Mutating a minibinder against TsaE

The binder covered a mostly helical patch of TsaE, where acidic side chains surrounded a phenylalanine, an isoleucine and several glycines, with a loop and a short stretch of strand alongside. This TsaE, from Peptostreptococcaceae, is a tRNA threonylcarbamoyladenosine biosynthesis protein.

Target sequence: MKLIGENGTYKFGKIISKNINQGVVVALIGDLGSGKTTLAKSIIKNMIDIDDVPSPTFNIVNEYNKDNITIYHFDLYRLEDEGELFGIGFDDYISNKKAIIIIEWADKFIDLLPKNYIKINFEKSLDCRYVDIVNIGEKYKDVVDKISSQVKEYNFV

Starting binder, 68 residues: SLARRVARILEFYADAAEFAAQNGLDVGDFYTLVELPDGGVTLKPNPPKPQILEFIERFREFRERKRQ

Computed backbone of the complex, before any changes:
Amino acid sequence: MKLIGENGTYKFGKIISKNINQGVVVALIGDLGSGKTTLAKSIIKNMIDIDDVPSPTFNIVNEYNKDNITIYHFDLYRLEDEGELFGIGFDDYISNKKAIIIIEWADKFIDLLPKNYIKINFEKSLDCRYVDIVNIGEKYKDVVDKISSQVKEYNFV
Amino acid sequence: SLARRVARILEFYADAAEFAAQNGLDVGDFYTLVELPDGGVTLKPNPPKPQILEFIERFREFRERKRQ
Repeated sequence: MKLIGENGTYKFGKIISKNINQGVVVALIGDLGSGKTTLAKSIIKNMIDIDDVPSPTFNIVNEYNKDNITIYHFDLYRLEDEGELFGIGFDDYISNKKAIIIIEWADKFIDLLPKNYIKINFEKSLDCRYVDIVNIGEKYKDVVDKISSQVKEYNFV
Repeated sequence: SLARRVARILEFYADAAEFAAQNGLDVGDFYTLVELPDGGVTLKPNPPKPQILEFIERFREFRERKRQ
């Protein structure tokens, strides 16, 4: 799909936020400035109703709790190896089946991601940005299909 | 694989223990090594995140020297 500006990315985040719930892992993959952080902030803002969502680039992971919703927002950019990923307790976060987990720079440690996740790839072009959404494993096929269908409905509005 | 994941966790823990000992610290104050039912292991940080991140930054220099 083609995204136009931050508004297009924000609309995509709103659609995602309406279709995911506890236990979902969302992996965001793309180059610097591709829109990963904007999308992550849109998802969190629409699910938690919070005014400001700080970037976790330096903190590695930020935690958001409201009502019965827990979100862990990771940015793996600054981690230097797999040992550091274990050393921040990544296994504990991923094992929380009630949390929603959003991971920026997820491809740095692709082999350490869980078996089931939603993969969102950002590709920057000279004229625009392209995003695709892919179900990895078996668990989120229906969620991805719903998101894709709703995106087609809004692409021209 | 499980075996590779276990090996990487144990290697990190062993290096952290060596670094801690050299600096008058106890690795047990920073990490608990937990065995899982499937024969795997996981690493649990004991102190709050800011302290674990500080430990990792100091430990990063040790690991770089050891690899040279």

All structures and rankings here came from predictions of the interface, and none was checked by experiment. The binder faced TsaE with two helices and two strands. Each mutant was made from the running best, initially the starting binder, and compared with it. Mutations always refer to the binder.

1. K49Y, L53Y and I56E changed helix 2, where K49 had touched target N59 and hydrogen-bonded to the V61 backbone, L53 had met target N59 and I60, and I56 had rested against target E84 and G87. The mutant ranked far lower. It could not be placed reliably on TsaE. A glutamate beside target E84 may have been repelled, though the bulky tyrosines could also have contributed.

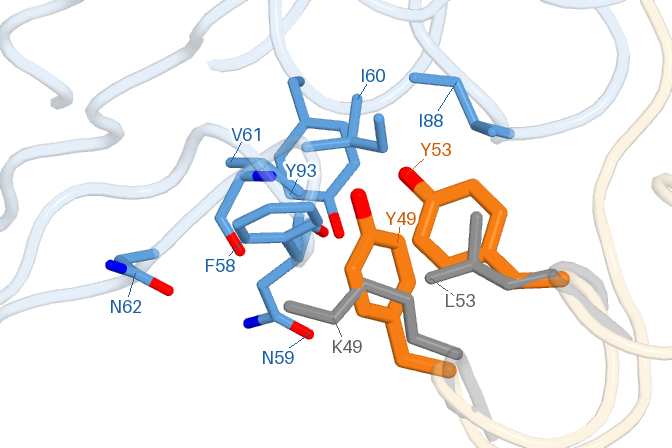
K49Y and L53Y overlaid on the earlier pose near target N59, I60 and V61, with old side chains gray, new ones orange and target residues blue. Each close-up shows one of several predicted models, with close polar atoms joined by dashes; a bond that most other predictions lack is treated as absent in the text.

2. I56R alone replaced the isoleucine lying against target E84 and G87. This was predicted to be severely damaging, and no dependable binding mode emerged. Arginine might seem a good partner for a glutamate, but the spot probably needed a compact nonpolar group to cover the backbone exposed at the glycine.

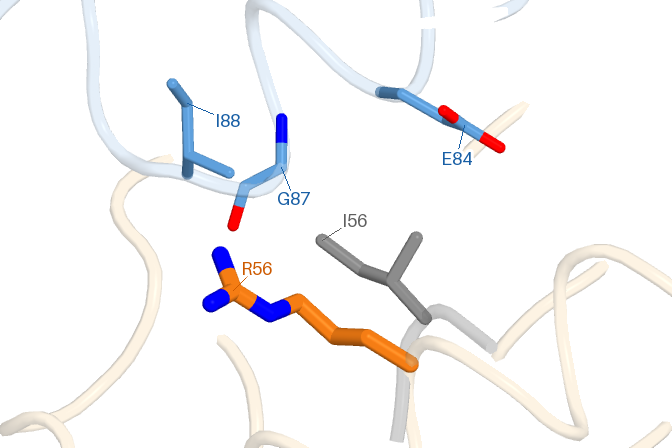
I56R overlaid on the earlier pose beside target E84, G87 and I88.

3. R5V, L43S and I56K came together. R5 in helix 1 and L43 in strand 2 had both touched target F86, R5 had formed a salt bridge with target D91, and I56 had covered target E84 and G87. By the model, the mutant was much less likely to bind. Its position was unresolved. The missing arginine, thinner cover for the phenylalanine and a charge at binder position 56 were all plausible causes.

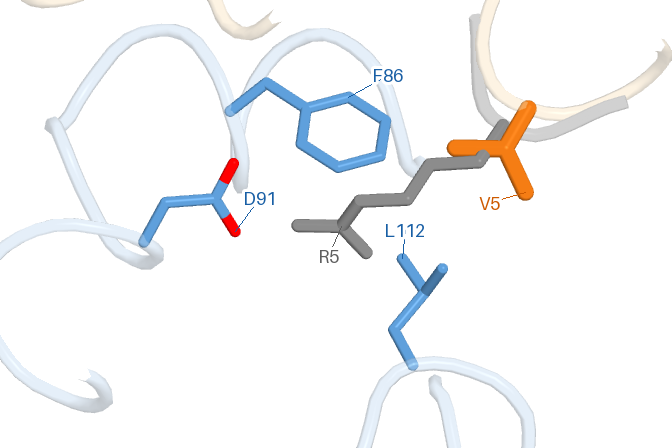
R5V overlaid on the earlier pose near target F86, D91 and L112.

4. F12T exchanged the helix 1 ring that lay over target G83 and G87 for a small polar side chain. It ranked far below the running best, with no trustworthy placement. Glycines one helical turn apart leave a flat stretch of backbone that a ring can cover, and threonine was probably too short to do so.

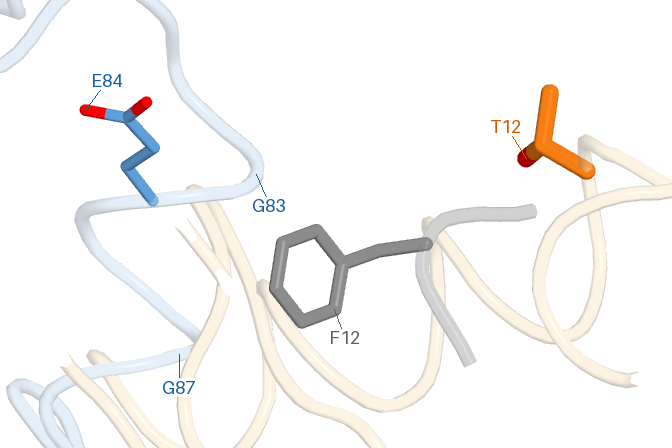
F12T overlaid on the earlier pose beside target G83, E84 and G87.

5. F12W, K49N and I56S altered the residues facing target G83 and G87, N59 and V61, and E84 and G87, respectively. The combination was predicted to be highly damaging. The complex was too uncertain to read contacts from. Serine may have left a gap where isoleucine had been, so this mutant could not show whether tryptophan alone would fit.

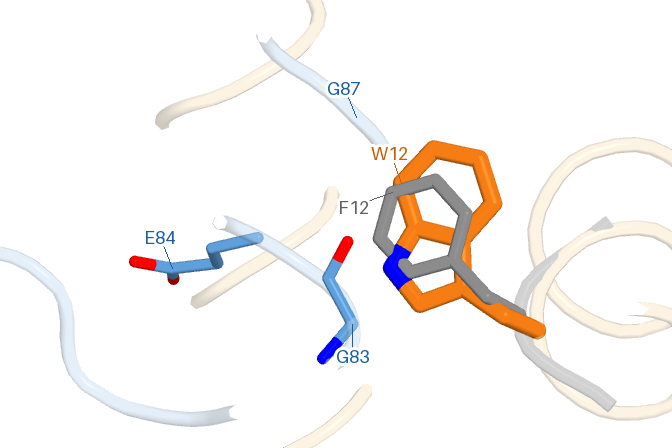
F12W overlaid on the earlier pose near target G83, E84 and G87.

6. F12S put serine in place of the phenylalanine over target G83 and G87. Binding became far less likely, by the model, and the binder had no settled orientation. Together with F12T, this suggested that the glycine patch needed a broad nonpolar surface that a small hydroxyl-bearing residue could not supply.

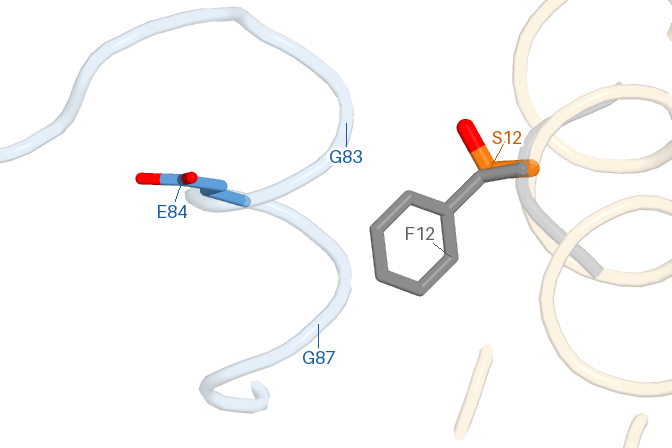
F12S overlaid on the earlier pose next to target G83, E84 and G87.

7. R5F, L43Y and I56Y introduced aromatic rings where R5 had met target F86 and D91, L43 had touched target F86, and I56 had met target E84 and G87. The mutant ranked much lower, and its contacts could not be assigned with confidence. The rings may have crowded the interface, and phenylalanine could not replace the arginine's salt bridge.

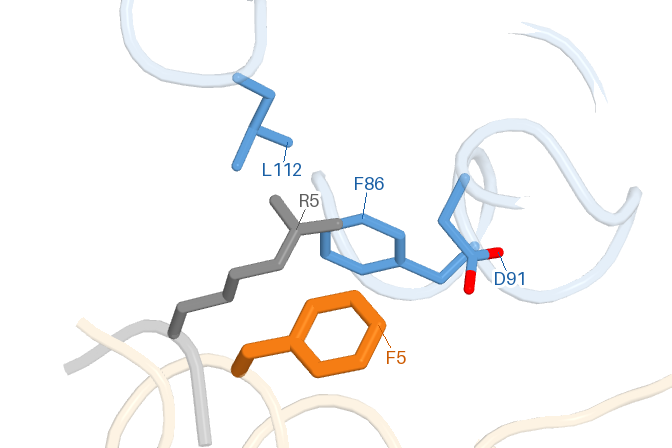
R5F with target F86, D91 and L112.

8. K49Q, Q51N and I56R all fell in helix 2. K49 had reached target N59 and V61, Q51 had made no lasting contact, and I56 had sat against target E84 and G87. The set was predicted to be very damaging and gave no credible docked arrangement. I56R had done similar harm alone, so it was probably enough to explain the drop.

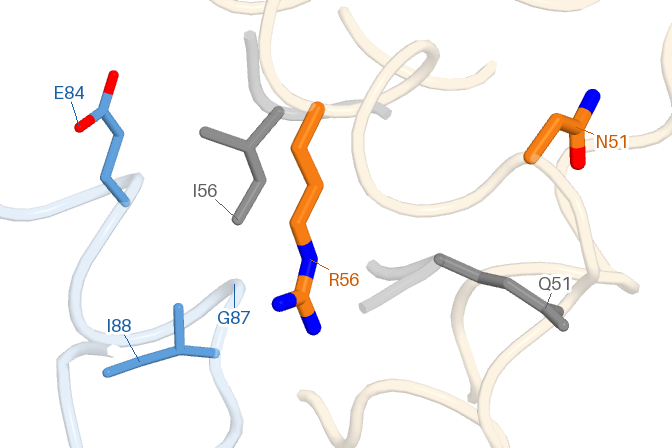
I56R and Q51N overlaid on the earlier pose, with target E84, G87 and I88.

9. K44Q neutralized a strand 2 lysine that had formed a salt bridge with target D92. The mutation was predicted to be tolerated, ranking about level with the running best, and was not carried forward. Glutamine made no persistent contact with TsaE. The bridge apparently contributed little, as is common for ion pairs exposed to water.

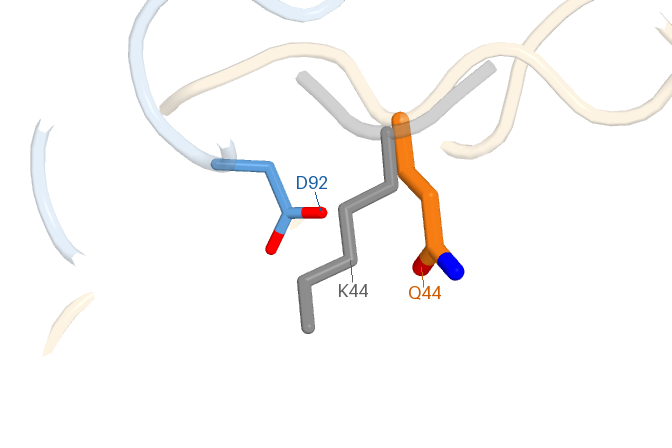
K44Q with target D92.

10. P45N, K49H and I52Y changed the region from strand 2 into helix 2. P45 had leaned on target I88 and G89, K49 had met target N59 and V61, and I52 had only grazed target G87 and I88. This mutant ranked far lower, with no reliable binding geometry. Losing the rigid proline or forcing in a tyrosine might have spoiled the fit, but the effects were inseparable.

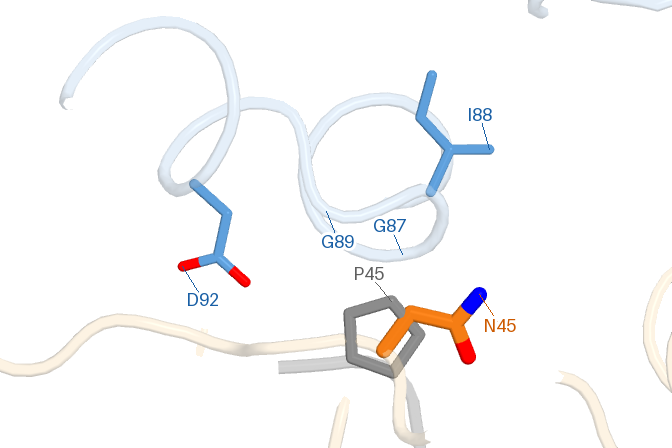
P45N overlaid on the earlier pose near target G87, I88, G89 and D92.

11. T42K replaced a strand 2 threonine that had touched and hydrogen-bonded to target D91. The mutant ranked higher and became the running best. The new lysine formed a salt bridge with target D92. A long, positive side chain probably suited these adjacent aspartates better than a short neutral one, and the contrast with K44Q suggested that the placement of the charge mattered.

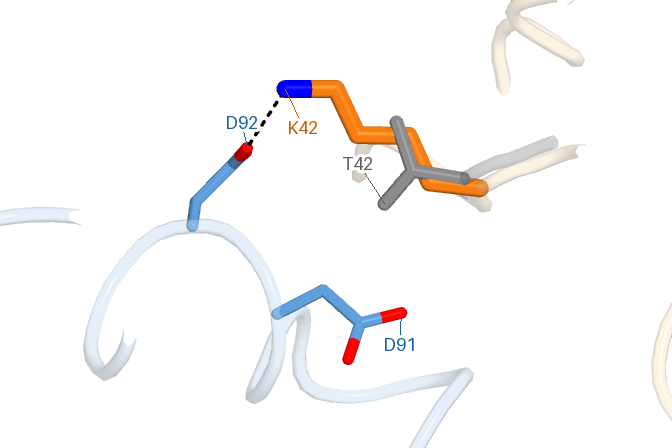
T42K beside target D91 and D92.

12. R5K, I9V and K49L were made on top of T42K. R5 and I9 had touched target F86, with R5 also bridging to target D91, while K49 in this background had hydrogen-bonded to target N59 and the V61 backbone and lain against V61. The trio was predicted to be advantageous and was carried forward. K5 and V9 kept their predecessors' partners, whereas L49 settled against target I88. That nonpolar contact was a plausible source of the gain, although K49L was never tested alone.

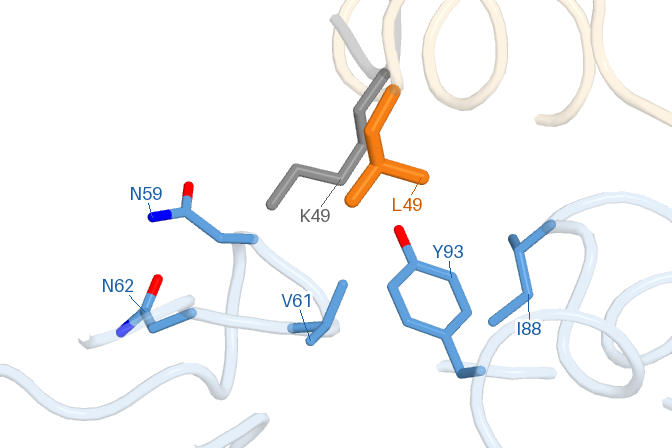
K49L among target N59, V61, I88 and Y93.

13. V9S, F12L and I56H changed the valine against target F86, the ring over target G83 and G87, and the isoleucine against target E84 and G87. By the model, the result was much less likely to bind. No well-defined complex was obtained. Making positions 9 and 56 more polar while removing the flat ring probably disrupted the central packing, though no single mutation could be blamed.

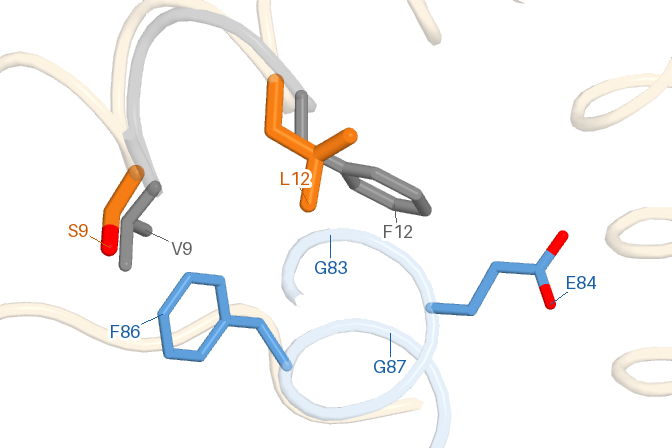
F12L and V9S overlaid on the earlier pose, with target G83, E84, F86 and G87.

14. R8I replaced a helix 1 arginine that had formed a salt bridge with target E82 and touched target F86. It ranked higher, giving a new running best. Isoleucine lay against both of those residues. Elsewhere, binder F12 gained contact with target E84, and binder I56 lost contact with target G87. Nonpolar packing beside the target's phenylalanine was apparently worth more than the ion pair.

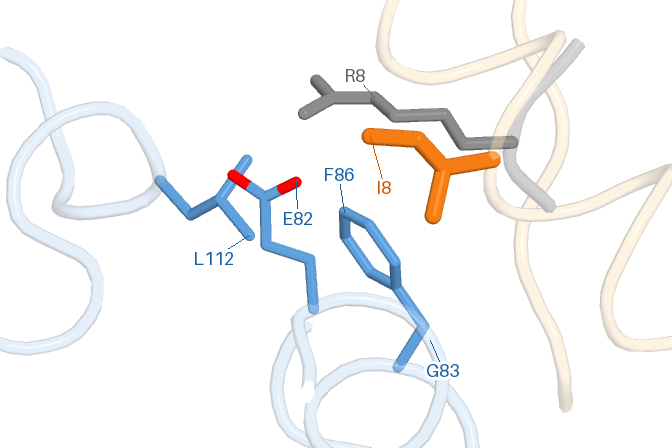
R8I with target E82, G83, F86 and L112.

15. I8R and V9I restored starting residues, and L53A shortened a helix 2 leucine. I8 had touched target E82 and F86, V9 target F86, and L53 target I60. The mutant ranked far lower. R8 regained its bridge to target E82 but did not cover F86, I9 kept contact with target F86, and A53 scarcely reached target I60. Binder K42, L43 and R60 lost their packing against target D91, F86 and E84, respectively, though I56 regained target G87. Undoing R8I probably cost something, and a gap left by alanine may have added to it.

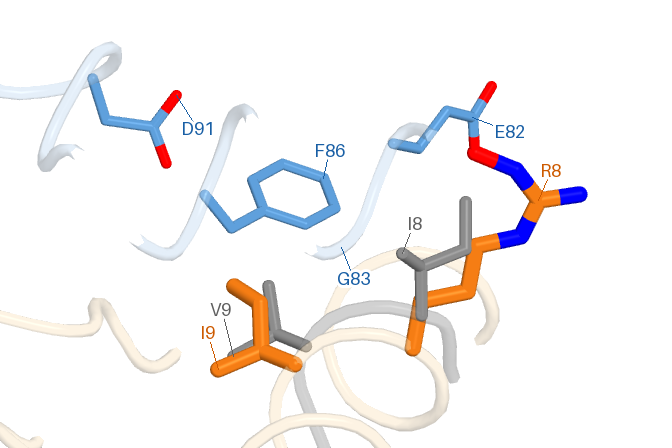
I8R and V9I near target E82, G83, F86 and D91.

16. K5R, V9I and F59L were applied to mutant 14, in which K5 had touched target F86 and bridged to D91, V9 had touched target F86, and F59 had no regular target partner. This combination was more likely to bind, by the model, and was kept. R5 and I9 held the same partners, and L59 likewise made no steady contact. Binder I56 gained target G87 and I88, while L43 lost target F86, and R60 lost a hydrogen bond to the target R78 backbone and a salt bridge to target E80. The binder may have seated itself a little differently, but these mixed changes did not clearly explain the gain.

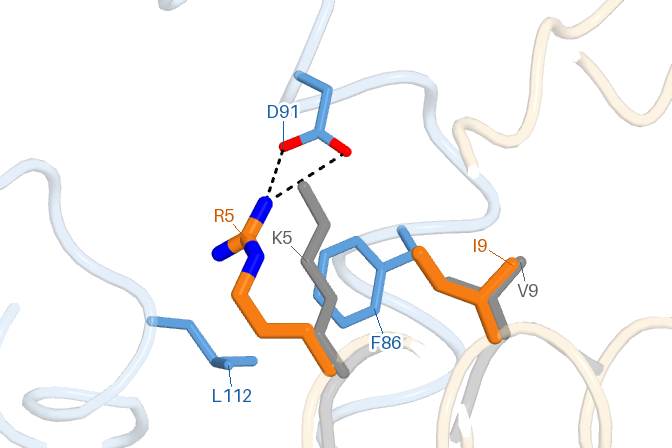
K5R and V9I with target F86, D91 and L112.

Mutant 16 was the best design overall and ranked far higher than the start. It carried R8I, T42K, K49L and F59L, with positions 5 and 9 back at their starting residues.

Final sequence: SLARRVAIILEFYADAAEFAAQNGLDVGDFYTLVELPDGGVKLKPNPPLPQILEFIERLREFRERKRQ

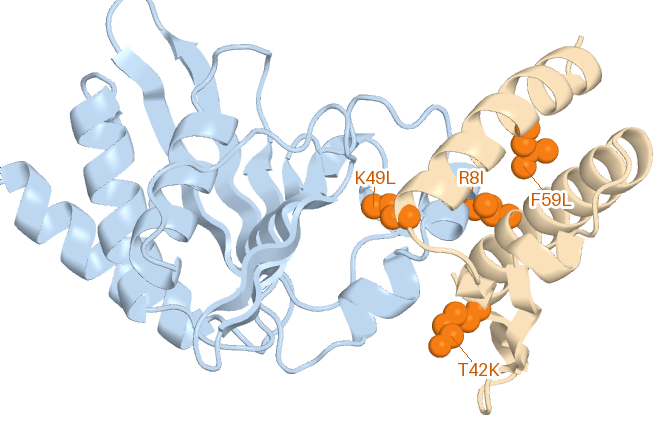
The whole final complex, with TsaE pale blue, the binder pale orange and side chains that differ from the start as orange spheres.

The predictions favored a close-fitting nonpolar center over target G83, F86, G87 and I88. The clearest evidence was for phenylalanine at binder position 12, spanning the glycines, and isoleucine at 56, since single mutations at either were very damaging. Branched nonpolar residues at binder positions 8 and 9 suited target F86. In the final model, binder L49 lay against target V61 and L53 against target N59 and I60, though neither position was tested alone. Binder Y31 hydrogen-bonded to the target G87 backbone, and P45 touched target G89.

Around that center, the favored design met the acidic rim with long, positive side chains: binder R4 with target E82, R5 with D91, K42 with D92, R60 with E84, and R63 and R67 with D81. Only K42 among these was supported by a single mutation, and charge did not help everywhere, since K44 was dispensable and isoleucine outranked arginine at 8. The predictions argued against small polar residues at 12 and arginine at 56. With less certainty, because those mutations came in groups, they also disfavored other charged, polar or aromatic residues at 56 and trimming 53 to alanine.